# Reshaping a minibinder against a DUF3168 domain-containing protein

A leucine on a surface loop lies at the heart of this site on a DUF3168 domain-containing protein. Beside it, strands present a patch of aromatic rings, and another loop offers an aspartate among small polar residues. A 64-residue minibinder meets this surface with its second and third helices.

Target sequence: MKEINQAIYDEVFKIPLALGYSTYNYLPDTASYPFVYLGEQFGVPIQVKSPGSLVGSSIVTLHIYGAKEKRRQVTDMLSAITLKAKRIARADVYSVAFASDKPQIIQDNSTSTMLWHGILELEFNYLN

Starting binder sequence: DELVREIEEELKEIDRKAKSLGKEAKERFFNRQQKKMPKRFKKKYPGVSSSRAFRIMLDFRMSK

Computed backbone of the complex, before any changes:
């Protein structure tokens, strides 16, 4: 039995893989655009009076990087990942439900090579 | 630019150390090293953001 935040993280990690996207939670020694990078996660447990109840939310942030000529590819990836995330109902032994998403796309010109940087915050509520 | 050189040198060292590792061991090693890098660079360059450091790492990986 996995810890609840780990269980949610693992389900989210599977989504871009199932869509056929290169997906990492580390930066490998070789990489190419486009790819998905699972970044930050934090949980917000809710204090309840019922002993043994597990209630709260977990937020997972994904980053999508695309080549300068491929803005639409990044936005399509953001949308496709969100659509599949909305269908998550279970993580390991836990019941979960999609709560919200916060998509962003940023034109990153901070170096001589421009790229498109998608940021997707996915929030899930859990109740066990 | 000193930051860029240091990040690139650390990535080269990480790759050298990972050369003989199998896939699963390499993944764990890379994950561990990335966790440690922001802490080290924050000490030396207090104004450096995580996104800036990550972008430098990314540019290095894409330049072959």
């Amino acid at each position: 039995m996995k810890e609840i935040n780990q269980a949610i993280y693992d389900e989210v990690f599977k989504i871009p893989l199932a869509l056929g996207y290169s997906t990492y939670n580390y930066l490998p020694d070789t990489a190419s655009y486009p790819f998905v990078y699972l970044g930050e996660q934090f949980g917000v447990p809710i204090q309840v009076k019922s002993p043994g109840s597990l209630v709260g939310s977990s937020i997972v942030t994904l980053h999508i990087y695309g080549a300068k000529e491929k803005r639409r590819q990044v936005t399509d990836m953001l949308s496709a990942i969100t659509l599949k995330a909305k269908r998550i109902a279970r993580a390991d032994v836990y019941s979960v439900a999609f709560a919200s998403d916060k998509p962003q796309i940023i034109q990153d010109n901070s170096t001589s090579t421009m790229l498109w940087h998608g940021i997707l915050e996915l929030e899930f509520n859990y109740l066990n | 630019d000193e930051l860029v050189r240091e990040i690139e040198e650390e990535l080269k060292e990480i790759d050298r150390k990972a050369k003989s590792l199998g896939k699963e061991a390499k993944e764990r090693f890379f994950n561990r090293q990335q966790k440690k890098m922001p802490k080290r660079f924050k000490k030396k360059y207090p104004g450096v953001s995580s996104s800036r450091a990550f972008r430098i790492m990314l540019d290095f990986r894409m330049s072959k």

All structures, and all gains or losses in binding, are computed predictions that no measurement has confirmed. Each mutant is compared with the parent sequence, meaning the best design so far.

## Arg55→Glu and Asp59→Asn

Changing Arg55→Glu and Asp59→Asn gives a poorer predicted binder. On helix 3, Arg55 forms a salt bridge with target Asp108 and hydrogen bonds to the neighboring loop, while binder Asp59 hydrogen bonds to target Thr111. The mutant cannot be placed reliably. Repulsion between Glu55 and Asp108 is plausible, though either change could contribute.

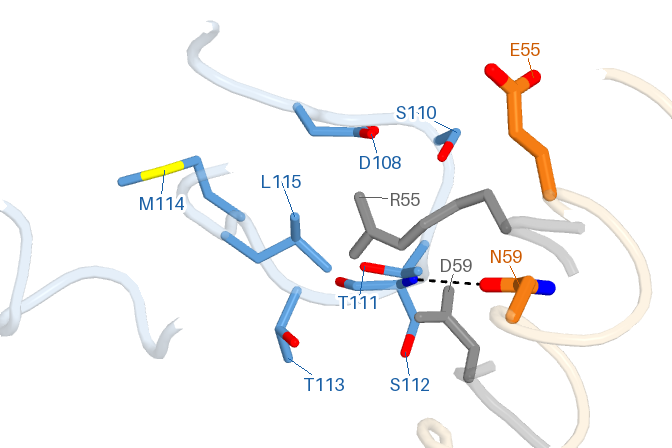
Arg55→Glu and Asp59→Asn near target Asp108, Thr111 and Thr113, with old side chains gray, new ones orange and target residues blue. In every panel, a dashed line is a polar contact in that particular model; only those that persist from model to model count as bonds in the text.

## Phe30→Arg and Leu58→Ile

Together, Phe30→Arg and Leu58→Ile are predicted to be tolerated, without improving on the parent sequence. On helix 2, Arg30 keeps the ring's contact with target Asp29 but loses Tyr26 and Pro28. On helix 3, Ile58 touches target Leu27 as well as Phe35 and Tyr65. Gains and losses may cancel, and neither change is kept.

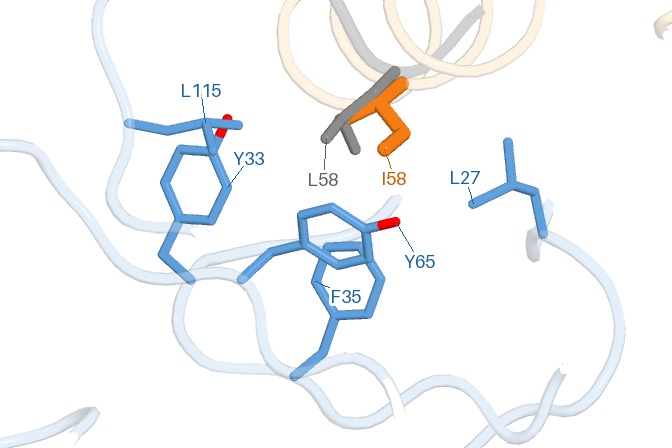
Leu58→Ile beside target Leu27, Phe35 and Tyr65.

## Arg61→Glu and Lys64→Arg

The pair Arg61→Glu and Lys64→Arg is predicted to be damaging. Arg61, on helix 3, lies along target Leu27, Pro28 and Asp29 and hydrogen bonds to the Pro28 backbone. The binder's terminal Lys64 has no lasting contact. With no dependable model of the mutant complex, suspicion falls on position 61.

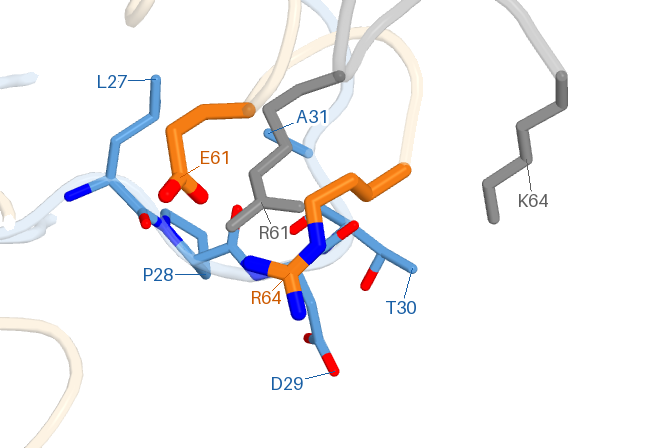
Arg61→Glu and Lys64→Arg, overlaid on the parent's pose near target Leu27, Pro28 and Asp29.

## Arg61→Glu

Arg61→Glu alone also makes a poorer predicted binder, so it needs no help from position 64 to do harm. Its placement is uncertain, but a glutamate side chain cannot donate arginine's hydrogen bond and probably repels target Asp29.

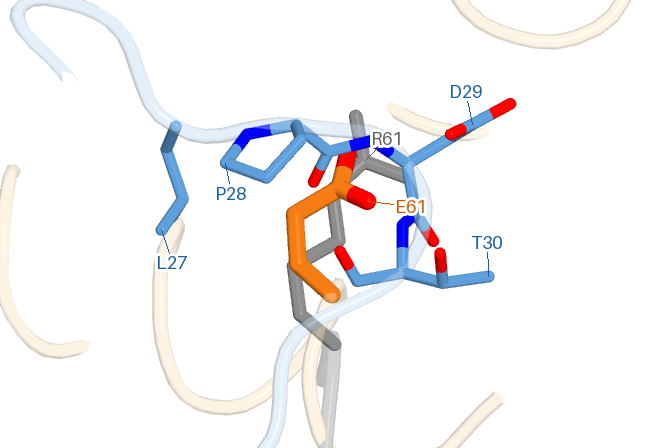
Arg61→Glu, overlaid on the parent's pose beside target Pro28 and Asp29.

## Phe30→Arg and Met62→Thr

With Phe30→Arg and Met62→Thr, the mutant is a comparable predicted binder and is not retained. Met62, late in helix 3, spans target Ala31, Ser32, Tyr33 and Phe35, whereas the shorter threonine reaches only Ala31 and Tyr33. Binder Arg30 again touches just target Asp29. A new backbone hydrogen bond between binder Arg61 and target Ala31 may compensate.

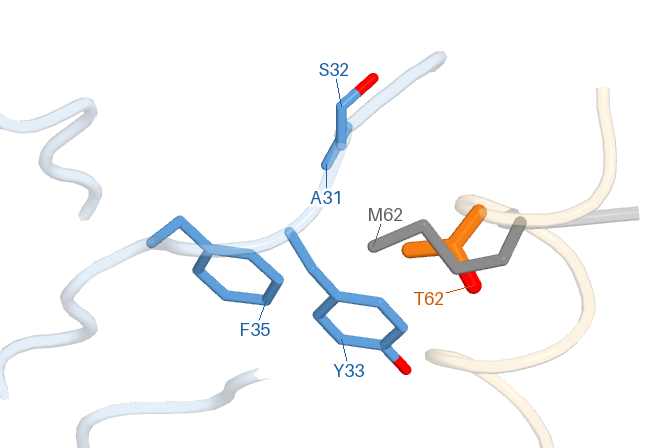
Met62→Thr against target Ala31, Ser32, Tyr33 and Phe35.

## Glu27→Tyr and Met62→Tyr

Glu27→Tyr with Met62→Tyr is predicted to be tolerated, leaving the parent sequence in place. On helix 2, Tyr27 still rests against target Tyr26 but hydrogen bonds to Asn25 instead. Binder Tyr62 spreads along the target loop and bonds to the Pro28 backbone, while binder Arg61 loses its bond there. This looks like an even exchange.

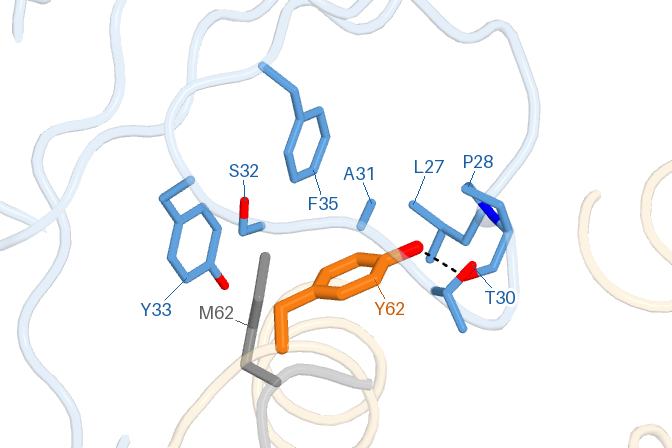
Met62→Tyr among target Leu27, Pro28, Tyr33 and Phe35.

## Glu27→Gln and Met62→Pro

Combining Glu27→Gln and Met62→Pro yields a poorer predicted binder, with no trustworthy bound arrangement. Glutamine could in principle preserve the hydrogen bond to target Tyr26. Proline seems the likelier problem, since it disrupts helices and lacks methionine's reach toward target Tyr33 and Phe35.

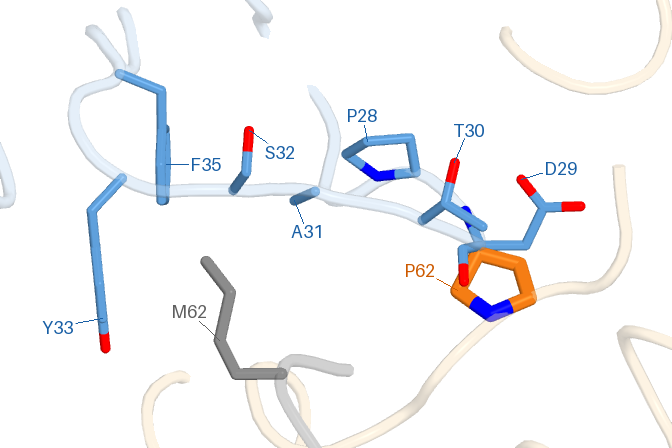
Met62→Pro, overlaid on the parent's pose near target Ala31, Tyr33 and Phe35.

## Leu58→Phe

Leu58→Phe is predicted to be damaging. Leucine fits against target Phe35 and Tyr65, whereas the mutant has no clear position on the target. An aromatic patch might seem to invite another ring, but the space is probably too tight.

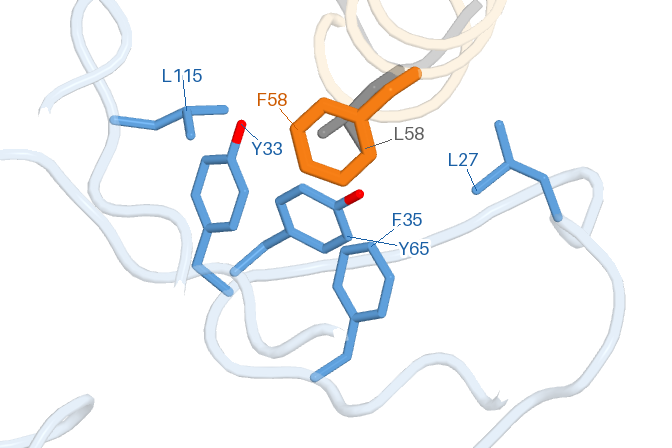
Leu58→Phe, overlaid on the parent's pose beside target Phe35 and Tyr65.

## Lys26→Ile and Leu58→Tyr

A poorer predicted binder results from Lys26→Ile with Leu58→Tyr. Isoleucine cannot make the salt bridge from helix 2 to target Asp29, and tyrosine again brings a ring to leucine's place by target Phe35 and Tyr65. Crowding would agree with the phenylalanine result, but the complex is uncertain and neither change is isolated.

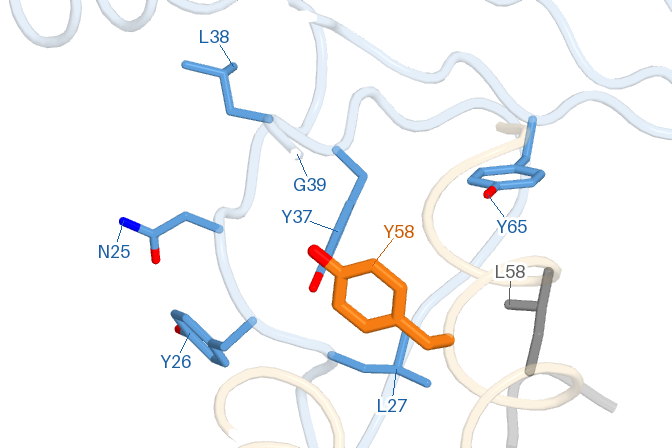
Leu58→Tyr, overlaid on the parent's pose with target Leu27, Tyr37 and Tyr65.

## Arg61→Leu

The change Arg61→Leu is predicted to be damaging, and its contacts cannot be assigned confidently. Leucine offers hydrocarbon for packing, but no side-chain donor for the target's Pro28 backbone and no charge to complement Asp29. Since glutamate also fares poorly, arginine's positive, hydrogen-bonding tip probably matters.

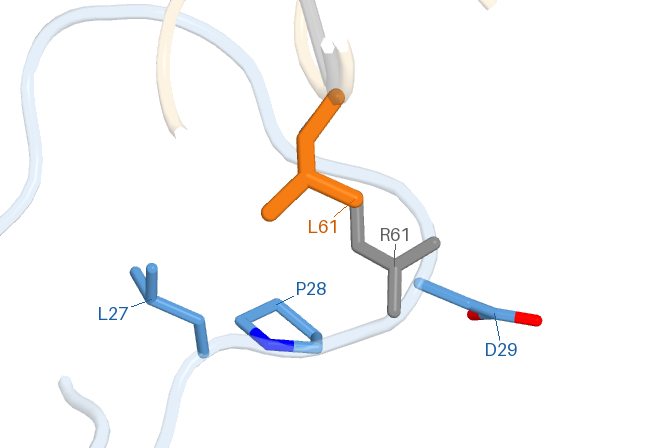
Arg61→Leu next to target Leu27, Pro28 and Asp29.

## Phe30→Ser and Lys64→Gln

The mutant carrying Phe30→Ser and Lys64→Gln is a far better predicted binder and becomes the parent sequence. Ser30 touches target Tyr26 but gives up Pro28 and Asp29, which binder Gln64 only grazes. Binder Arg61 moves its hydrogen bond from the backbone of target Pro28 to that of Leu27, and binder Lys26 loses its salt bridge. Removing the bulky ring may let the binder settle better against the loop, although the credit belongs to the pair.

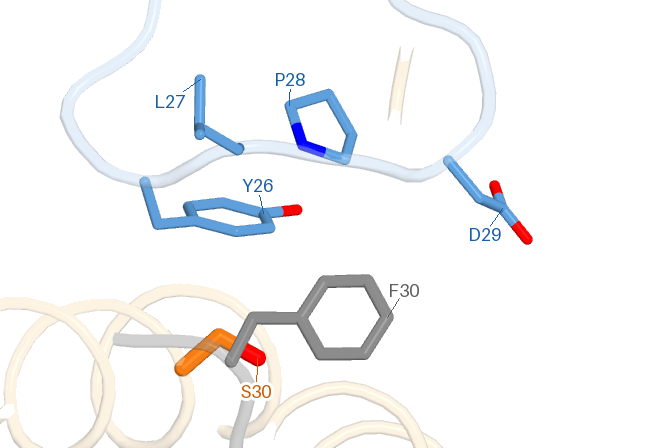
Phe30→Ser facing target Tyr26, Pro28 and Asp29.

## Ser51→Arg

Ser51→Arg is predicted to be severely damaging. Ser51, on helix 3, has no persistent target contact, and the mutant gives no reliable complex, so contacts do not explain the loss. One possibility is unfavorable crowding with the binder's own Arg52 and Arg55.

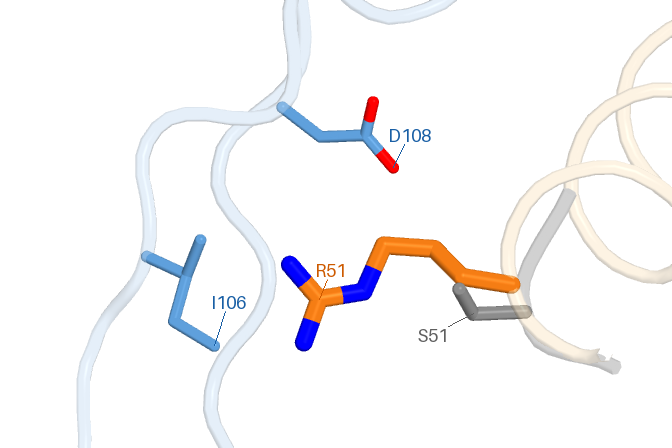
Ser51→Arg, overlaid on the parent's pose near target Ile106 and Asp108.

## Leu58→Ile

On its own, Leu58→Ile is predicted to be strongly advantageous, and it is carried forward. Isoleucine keeps target Phe35 and Tyr65 while trading Leu27 for Tyr33, and binder Lys35 gains a hydrogen bond to target Tyr37. Branching nearer the backbone may suit this aromatic patch. The same change brought no net gain alongside Phe30→Arg, so context appears to matter.

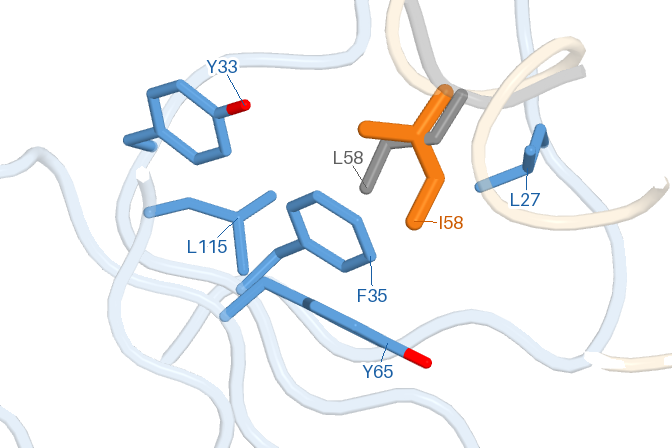
Leu58→Ile against target Tyr33, Phe35 and Tyr65.

## Ser51→Arg and Arg52→Lys

Ser51→Arg with Arg52→Lys makes a better predicted binder, and both enter the parent sequence. Arg51 reaches target Asp108, and Lys52 rests on target Ser110, which Arg52 only brushed. The contrast with Ser51→Arg alone may mean that lysine leaves its neighbor more room, but the binder now also has Ile58.

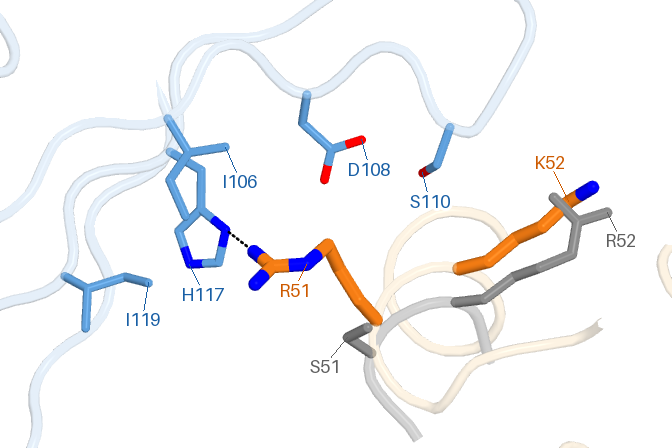
Ser51→Arg and Arg52→Lys beside target Asp108 and Ser110.

## Ile58→Val

Ile58→Val is predicted to be tolerated, though isoleucine stays. In the current parent sequence, Ile58 touches target Leu27, Tyr33, Phe35 and Tyr65, and the shorter valine keeps all but Tyr65. Their shared branching pattern may preserve the fit.

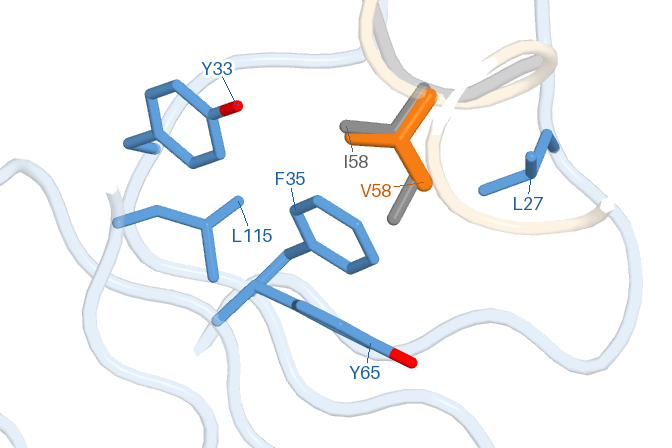
Ile58→Val among target Leu27, Tyr33, Phe35 and Tyr65.

## Lys52→Thr

Lys52→Thr produces a poorer predicted binder. Threonine scarcely reaches target Ser110, where lysine lay, although binder Asp59 regains packing against target Thr111. Shorter reach or threonine's weaker preference for helices could account for the decline.

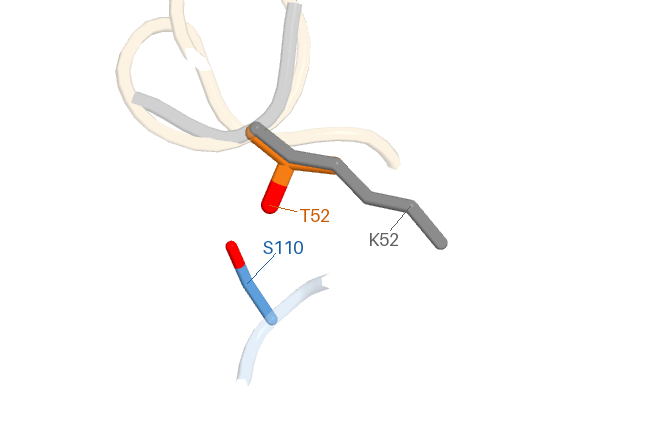
Lys52→Thr near target Ser110.

## Asn31→Trp

The Asn31→Trp mutant is about as good a predicted binder as the parent sequence and is not adopted. On helix 2, tryptophan keeps asparagine's packing against target Asn25 but loses the hydrogen bond to its backbone. That bond seems dispensable, or else offset by small shifts elsewhere.

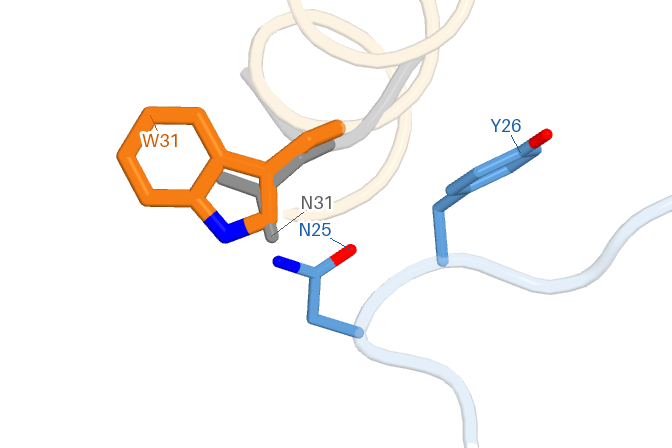
Asn31→Trp beside target Asn25 and Tyr26.

## Arg55→Phe and Met62→Lys

Introducing Arg55→Phe and Met62→Lys gives a far poorer predicted binder with no convincing placement. Phenylalanine cannot reproduce arginine's salt bridge to target Asp108 or its hydrogen bonds to the Thr111 loop. Lysine brings a charge to where methionine meets target Tyr33 and Phe35. Either could be costly.

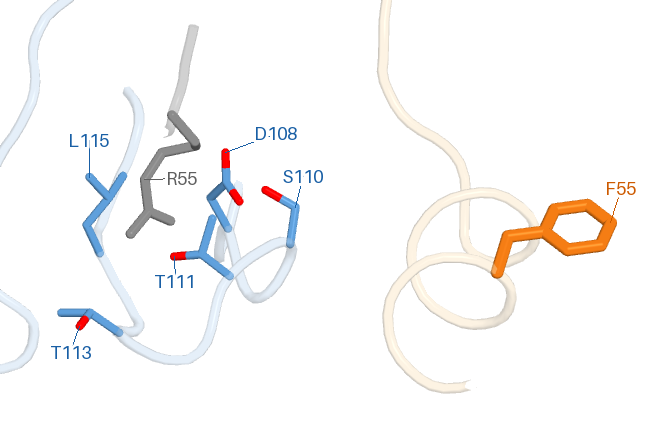
Arg55→Phe, overlaid on the parent's pose near target Asp108, Thr111 and Thr113.

## Ser30→Arg and Phe54→Ile

Ser30→Arg together with Phe54→Ile is predicted to be highly damaging, and the mutant's contacts are uncertain. Ser30 touches target Tyr26, while Phe54 on helix 3 lies against target Leu27, Tyr37 and Tyr65. Losing that ring may leave a gap. Arginine was tolerated earlier at position 30, but in place of phenylalanine, so replacing serine could also contribute.

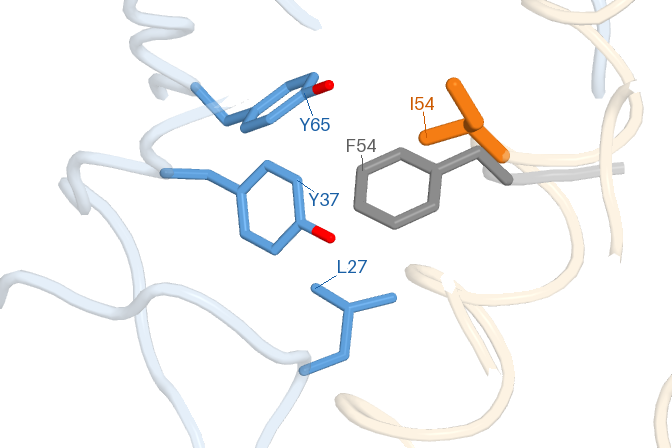
Phe54→Ile facing target Leu27, Tyr37 and Tyr65.

## The resulting design

The best design carries Phe30→Ser, Ser51→Arg, Arg52→Lys, Leu58→Ile and Lys64→Gln. It is a far better predicted binder than the start, with a confidently modelled interface.

Final binder sequence: DELVREIEEELKEIDRKAKSLGKEAKERFSNRQQKKMPKRFKKKYPGVSSRKAFRIMIDFRMSQ

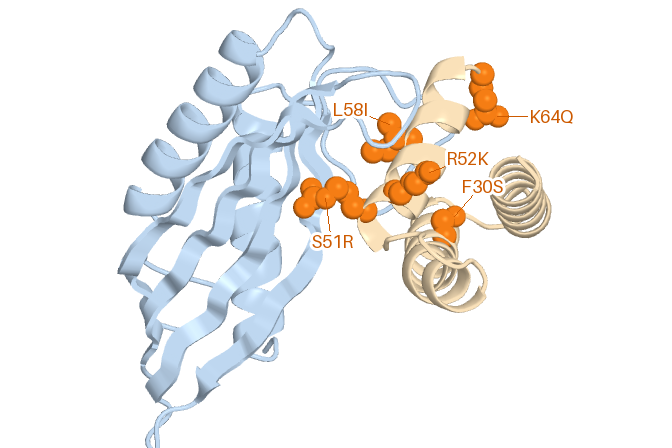
The whole final complex, with the target pale blue, the binder pale orange and side chains that differ from the start as orange spheres.

## What this target wants from a binder

The predictions favor a hydrophobic face on helix 3, where binder Phe54, Met57, Ile58 and Met62 cover target Leu27 and the aromatic patch. Position 58 gives the clearest lesson: compact isoleucine or valine suits it, while mutants with rings there fare poorly. Position 62 accepts threonine or tyrosine in the pairs tried, but pairs containing proline or lysine lose ground.

Arginines flank this face. Binder Arg61 bonds to the target backbone near Asp29, and neither glutamate nor leucine substitutes for it. Binder Arg55 engages target Asp108 and the adjoining loop. It appears worth keeping, as does Phe54, although both are replaced only in pairs.

At the binder's edges, the predictions favor a small serine at 30 together with glutamine at 64, and lysine over threonine at 52. Positions 27 and 31 can accommodate large aromatic side chains. Arginine at 51 is favored in the company of Lys52 and Ile58, and is best avoided with Arg52 and Leu58.